# Shaping a nanobody against FlbD

An arginine near the start of the bacterial flagellar protein FlbD placed a positive charge in a binding site otherwise notable for its strand edge and nonpolar side chains. The binder was a 119-residue nanobody, numbered here sequentially along its chain. Every structure and outcome below reflects a computer prediction of the interface, and none was measured at the bench.

Target sequence: MILLTRINGEAFALNPDLIERVEETPDTHITLVDGKHLMVTESLNDVIDAIRRDRATVLALASEVADEVIAADDPEDPNVVPLTTRR

Starting nanobody: QVQLVESGGGLVQAGGSLRLSCGASGTNFDIYLWGWYRQASGKQRELVASISSKDYTIYADSVKGRFTISRDNAKNTVYLQMNSLKPEDTAVYYCKAYTDYDDDDYDYWGQGTQVTVSS

Predicted structure:
């Protein structure tokens, strides 16, 4: 989920997987996969950065959760591996 | 569908004043935000001022204290009072209206009106 602000000032959360495209004309227009439009105060680059940060945060948390499971549950289970994407 | 018609542009000397008007017509629309934008030759279109349905206003730094946005709900019209005009204010000025229906945002542009400020 990414936090955005509608052009009228109202904050909302958007599932970034629902975004088809983002355009700046000159307001930022988000077209959803169902064809609906959202207009937001964030720039095109801010929306792109928010999506990238959301994805990076999910990957980092997944690595931490995997390490906690290995440490707390069954260290001898060969199917439990760290989710670290760095290698 | 919403149609926007702008008026009030023209030629004026530096230090002069103009008042732009933009009227909306159509069916089944509630405008929650109005915007005035301008585009100088060779430049990108930029926000000049906006006003919400609750009368909250935003101004570009370059026009603060000189320009005033207002609206008349009875006439479904937005205005831009432009005072102390400078040659840098020369541009095509566009009205924009923002509506929504069933969580789907719509925007509508006017045709543009030329404002020319001579020194």

The site comprised the target's strand residues R6, H29, L32, K36, H37, L38 and M39 and its loop residues I7, T25, P26 and D27. At the start, the binder's CDR3 ran along target K36 to M39 and reached R6, its CDR1 rested against I7, and its framework covered P26. Binder Y37, K96 and Y98 all bonded to target D27.

Each candidate carried one or more swaps in the binder and was compared with the template, meaning the best design up to that point.

## 1. L33R, D100E and D104Y

Swapping L33R in CDR1 along with D100E and D104Y in CDR3 was predicted to be harmful. In the template, L33 lay against target I7, D100 formed a salt bridge with target R6, and D104 touched target K36 while hydrogen bonding to the H37 backbone. The candidate had no reliable placement on the target, so no new contacts could be read, and the starting design remained the template.

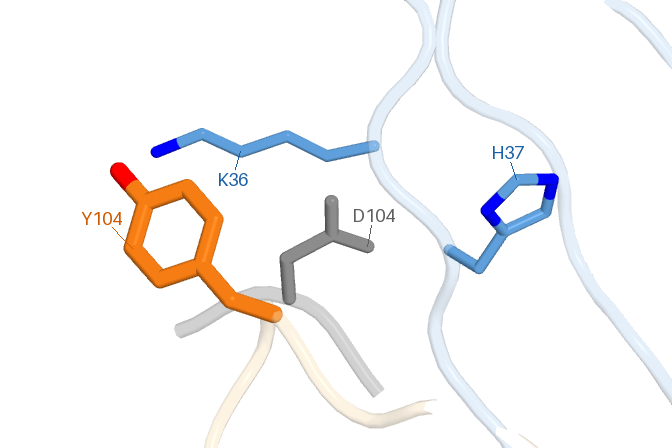
D104Y overlaid on the template's pose near target K36 and H37, with the old side chain gray, the new one orange and target residues blue. Only one of the repeated predictions is pictured each time, with dashes for its possible hydrogen bonds; the text follows the consensus of the predictions, so the two can differ.

## 2. L33R

On its own, L33R was predicted to be deleterious. Leucine had given target I7 a nonpolar partner, whereas arginine brought a longer side chain with a charged tip. The binding mode became uncertain, perhaps because that charge found no stable partner in this background. The swap was not kept.

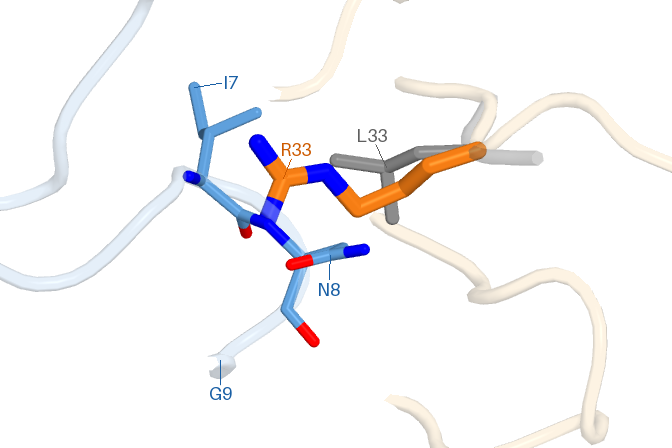
L33R overlaid on the template's pose near target I7, N8 and G9.

## 3. L33R, D104Y and D107W

The combination of L33R, D104Y and D107W was predicted to be helpful, and it became the template. R33 traded the contact with target I7 for a salt bridge to target D27. Y104 gave up the hydrogen bond to the target's H37 backbone but spread over L32, K36 and L38. In CDR3, D107 had touched only target M39, while W107 also covered H29 and H37.

Elsewhere, binder D103 gained a backbone hydrogen bond to target R6, although its charge came close to the like charge of target E10. Binder Y98, D102 and W109 lost contacts with target D27, K36 and P26, respectively. The aromatic rings plausibly buried this face better than aspartates had, but no swap could take sole credit.

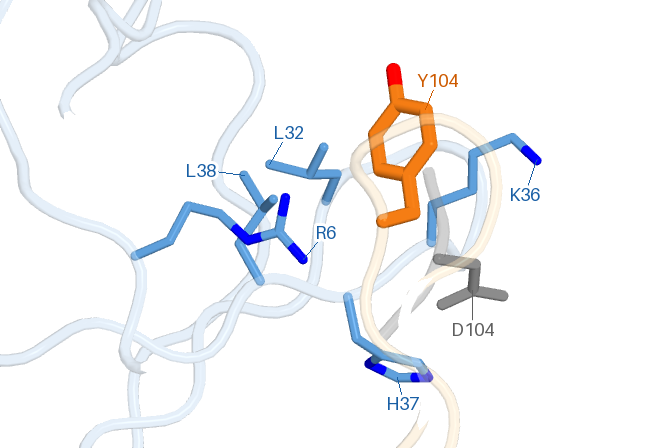
D104Y with target R6, L32, K36, H37 and L38.

## 4. Y32R, D103I and D105L

Together, Y32R in CDR1 and D103I and D105L in CDR3 were predicted to be highly harmful. Y32 had leaned on target I7, and D103 had bonded to target R6 through its backbone. D105 had formed a salt bridge with R6, touched target L38 and M39, and hydrogen bonded to the backbones of target H37 and M39. Leucine could offer neither its charge nor its side-chain hydrogen bonding, one possible reason that no dependable complex emerged. The template stood.

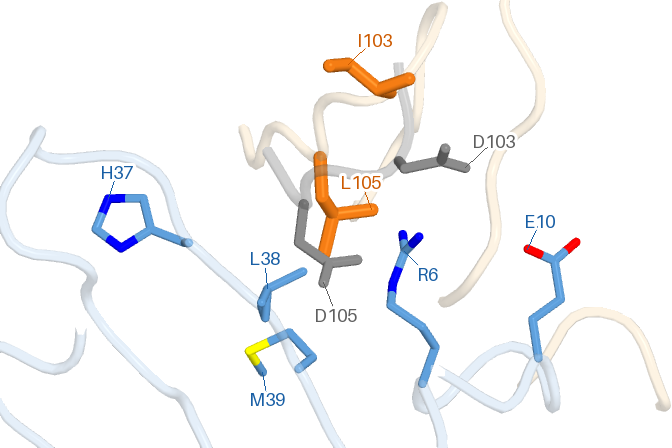
D105L and D103I overlaid on the template's pose near target R6, E10, H37, L38 and M39.

## 5. Y32W, D100Y and D105Q

A candidate carrying Y32W, D100Y and D105Q was predicted to be strongly deleterious and was dropped. It enlarged the ring beside target I7 and removed both aspartates that paired with target R6. D100 had also hydrogen bonded to target N8, near the negative charge of E10. Glutamine kept position 105 polar but could not form a salt bridge, and the nanobody's position was left unresolved.

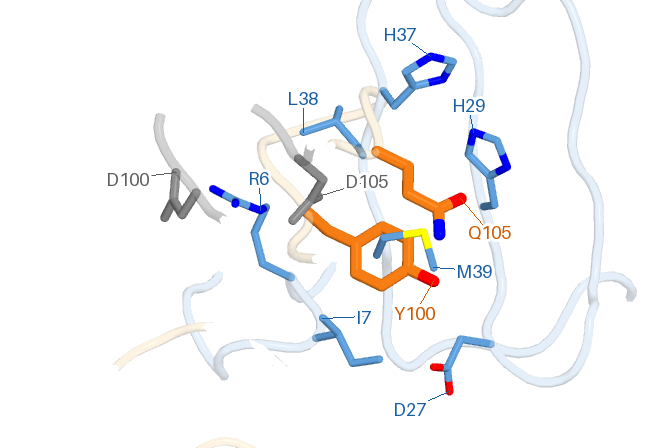
D105Q and D100Y overlaid on the template's pose near target R6, I7, D27, H29 and H37 to M39.

## 6. Y98F

The single CDR3 swap Y98F was predicted to be very harmful, so the template kept its tyrosine. Y98 had rested on target M39, a contact that phenylalanine should also have been able to make. Removing only a hydroxyl nevertheless left the docking uncertain, which the contacts did not explain.

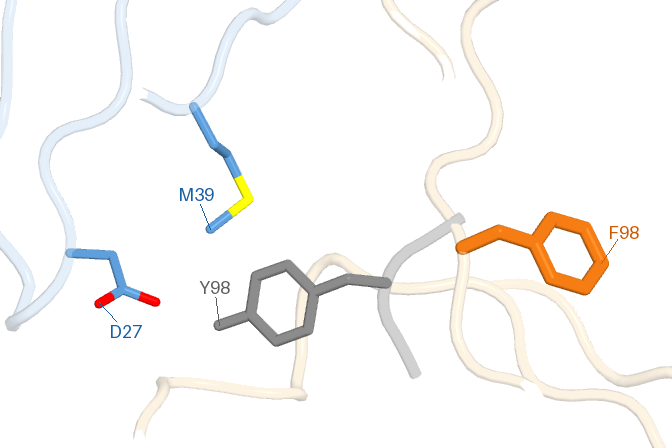
Y98F with target D27 and M39.

## 7. Y56R, Y104D and W107D

Introducing Y56R in CDR2 with Y104D and W107D was predicted to be strongly deleterious. Y56 had made no lasting contact with the target. The other swaps restored the original aspartates, stripping the rings from target L32, K36 and L38 and from H29, H37 and M39. The candidate lacked a trustworthy fit and was discarded, consistent with a useful role for those rings, though Y56R was not separated from them.

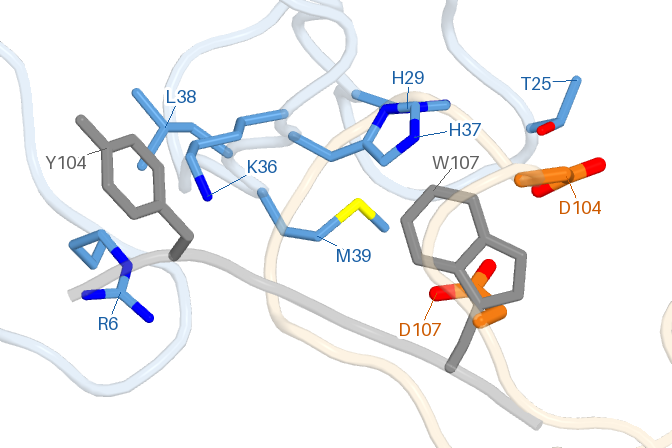
Y104D and W107D overlaid on the template's pose near target R6, T25, H29 and K36 to M39.

## 8. Y32L, D100N and D105L

The swaps Y32L, D100N and D105L were together predicted to be very harmful. Leucine kept position 32 nonpolar beside target I7, and asparagine preserved roughly the shape of D100. Both salt bridges to target R6 were again ruled out, however, and no convincing complex formed. The template was unchanged.

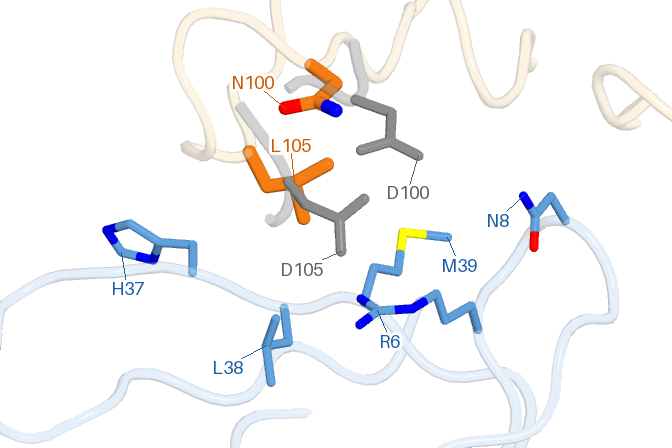
D105L and D100N with target R6, N8, H37, L38 and M39.

## 9. R33S, I58Y and D103Y

Combining R33S, I58Y and D103Y was predicted to be highly deleterious, and none was kept. Serine could not maintain the salt bridge from position 33 to target D27. I58, in CDR2, had no regular target partner, while D103 had bonded to target R6 through backbone atoms that tyrosine shared. With the candidate's orientation undetermined, the damage could not be traced to one swap.

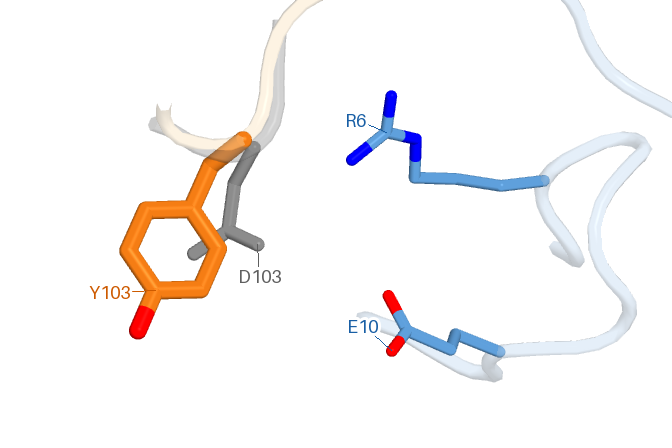
D103Y with target R6 and E10.

## 10. Y32T, D103Q and Y104S

The set Y32T, D103Q and Y104S was predicted to be harmful. T32 no longer held target I7. Q103 escaped the repulsion from target E10 but lost the bond to R6, only grazing K36 and L38. S104 touched target K36 and bonded to the H37 backbone, leaving the tyrosine's contacts with L32 and L38 behind.

Binder D105 also slipped off target L38. In exchange, binder R33 bonded to the target's I7 backbone, and binder D102 gained a salt bridge and a backbone hydrogen bond with target K36. These polar gains apparently did not repay the lost nonpolar coverage, and the template stayed.

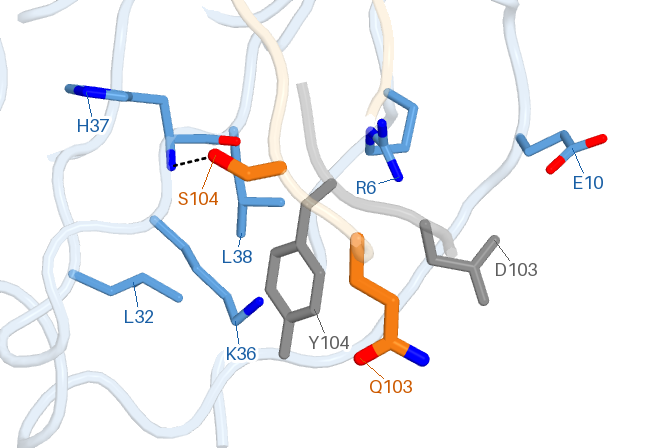
Y104S and D103Q with target R6, E10, L32, K36, H37 and L38.

## 11. Y98R

By itself, Y98R was predicted to be severely deleterious and was rejected. It replaced the ring on target M39 with a flexible, positively charged side chain. Although target D27 was nearby as a possible partner, the nanobody found no well-defined seat. Charge may have been a poor match beside the methionine, but the far milder Y98F had also upset this template.

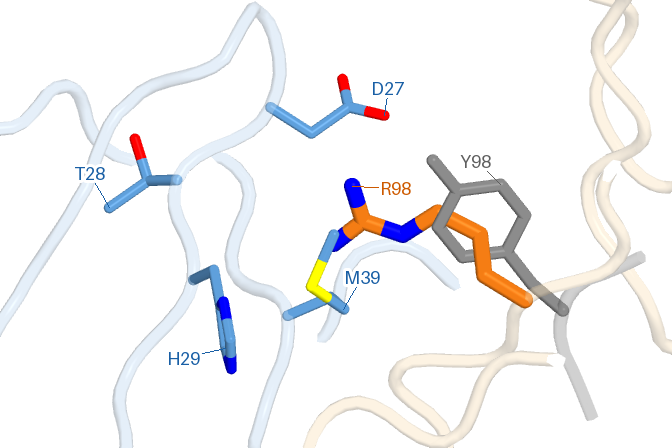
Y98R overlaid on the template's pose near target D27, T28, H29 and M39.

## 12. F29Y, T57I and Y98F

Making F29Y in CDR1, T57I in CDR2 and Y98F together was predicted to be highly beneficial, and this candidate became the template. Positions 29 and 57 had no persistent target contact before or after. F98 kept the contact with target M39 and added one with D27, while binder D103 no longer sat close to target E10.

Y98F alone had been predicted to be very harmful on the same template, so its effect depended on its companions. They may have adjusted the binder's loops indirectly, but the contacts did not establish how.

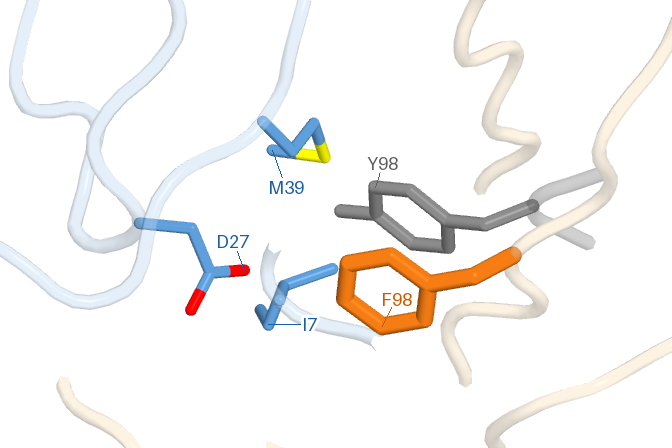
Y98F with target I7, D27 and M39.

## 13. D100E

Taken alone, D100E was predicted to be helpful and was carried forward. D100 had formed a salt bridge with target R6, whereas the longer E100 only brushed that residue. The contacts offered no clear reason for the gain, although they suggested that this particular salt bridge was dispensable.

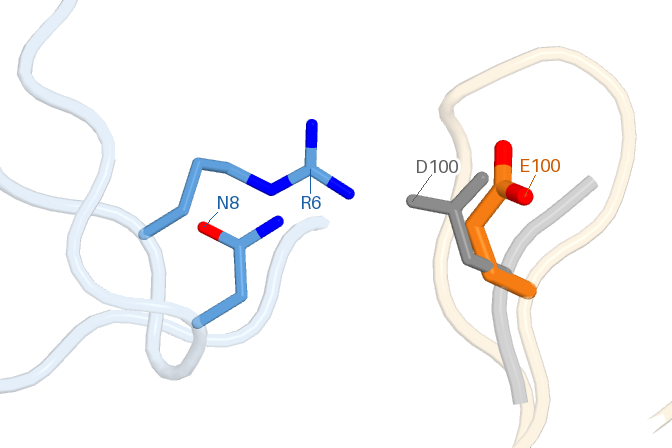
D100E with target R6 and N8.

## 14. N28D, Y56I and D103Y

The swaps N28D, Y56I and D103Y were jointly predicted to be neutral, leaving the template in place. Position 28 in CDR1 and position 56 in CDR2 made no steady contribution to the interface in either form. Y103 retained the backbone hydrogen bond to target R6 and laid its side chain against R6 and L38, but the added contact brought no evident net gain.

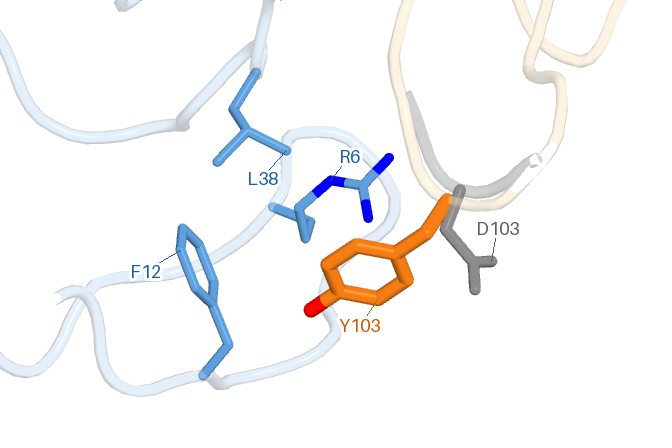
D103Y with target R6, F12 and L38.

## 15. D105L

As a lone swap, D105L was predicted to be very harmful and was not adopted. Leucine might have suited target L38 and M39, but it lacked the carboxylate that paired with target R6 and accepted a hydrogen bond from the M39 backbone. The complex could no longer be modelled with confidence. This isolated swap suggested that the aspartate anchored CDR3 to the target strand, in keeping with the earlier candidates that had replaced it.

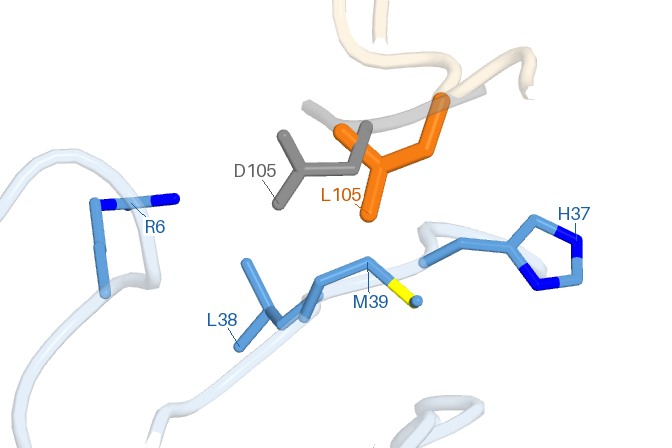
D105L with target R6, H37, L38 and M39.

## 16. F98Y, Y104I and Y106D

Changing CDR3 by F98Y, Y104I and Y106D was predicted to be strongly deleterious. In the template, F98 nestled among target I7, D27 and M39, Y104 covered target K36 and L38, and Y106 lightly touched K36. The swaps restored a hydroxyl at 98, removed both of the other rings and added a negative charge. No stable arrangement emerged to show which mattered most, and all were discarded.

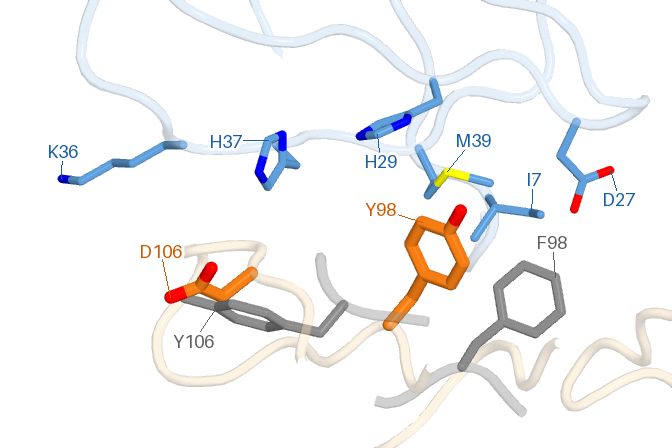
F98Y and Y106D with target I7, D27, H29, K36, H37 and M39.

## 17. F98R, Y104F and D105S

The candidate with F98R, Y104F and D105S was predicted to be highly harmful, and the template held. Phenylalanine preserved a ring for target K36 and L38. However, arginine put a charge where F98 had met target I7, D27 and M39, and serine could not form the salt bridge to target R6. The binding mode was unresolved, as it had been when position 98 became arginine or D105 was replaced singly.

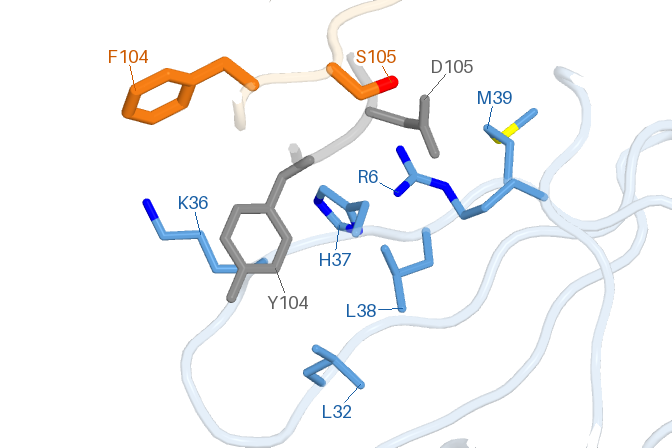
Y104F and D105S overlaid on the template's pose near target R6, L32 and K36 to M39.

## 18. D103Y

Without other swaps, D103Y was predicted to be harmless but no improvement, so the aspartate stayed. Both residues made the same backbone hydrogen bond to target R6. A contact made through the main chain would explain why this template tolerated such different side chains.

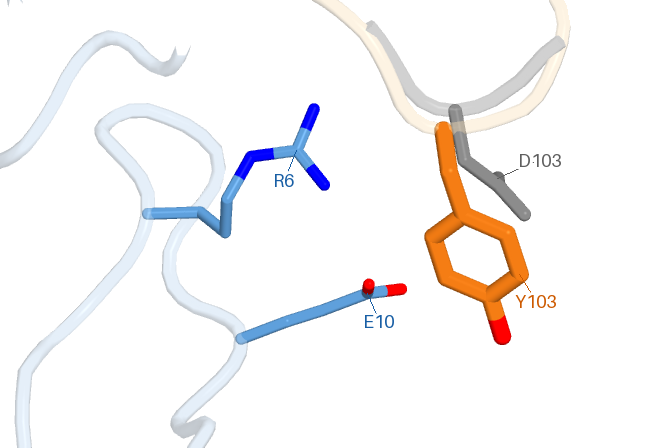
D103Y with target R6 and E10.

## What the predictions favored

The best design overall was candidate 13, which carried F29Y, L33R, T57I, Y98F, D100E, D104Y and D107W. It had a confidently modelled interface and was predicted to be much better than the start.

Final nanobody: QVQLVESGGGLVQAGGSLRLSCGASGTNYDIYRWGWYRQASGKQRELVASISSKDYIIYADSVKGRFTISRDNAKNTVYLQMNSLKPEDTAVYYCKAFTEYDDYDYWYWGQGTQVTVSS

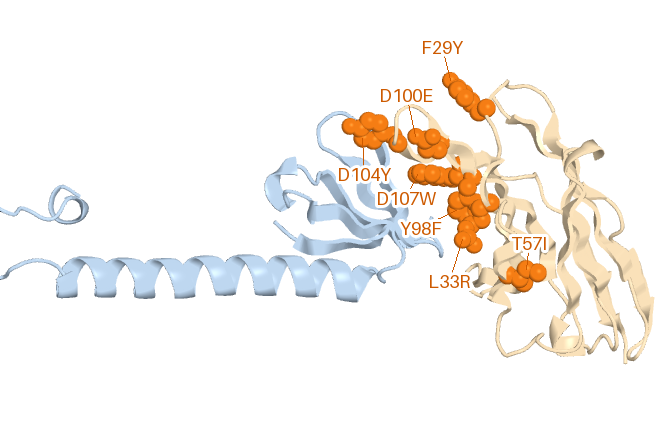
The final complex, with the target pale blue, the binder pale orange and the side chains that differ from the start as orange spheres.

Above all, the predictions favored aspartate at binder position 105, pairing with target R6 and bonding along the backbone of H37 and M39. Around it they favored aromatic side chains: Y104 over target K36 and L38, W107 over H29, H37 and M39, and F98 among I7, D27 and M39. These rings arrived with other swaps, and phenylalanine at 98 was favored only alongside Y29 and I57.

On the target's loops, binder Y32 and R33 finished against I7, with R33 no longer forming its salt bridge. Binder Y37 covered P26 and hydrogen bonded to D27, while binder K96 supplied the opposite charge to D27, though neither position was varied. Glutamate was preferred to aspartate at 100, and position 103 accepted aspartate or tyrosine in the final template.

The changes to avoid, by these predictions, were removing the carboxylate at 105, placing arginine at 98, and introducing L33R or Y98F without their accompanying swaps. Combinations that exchanged the rings at 32, 104 or 107 for small polar side chains were also disfavored.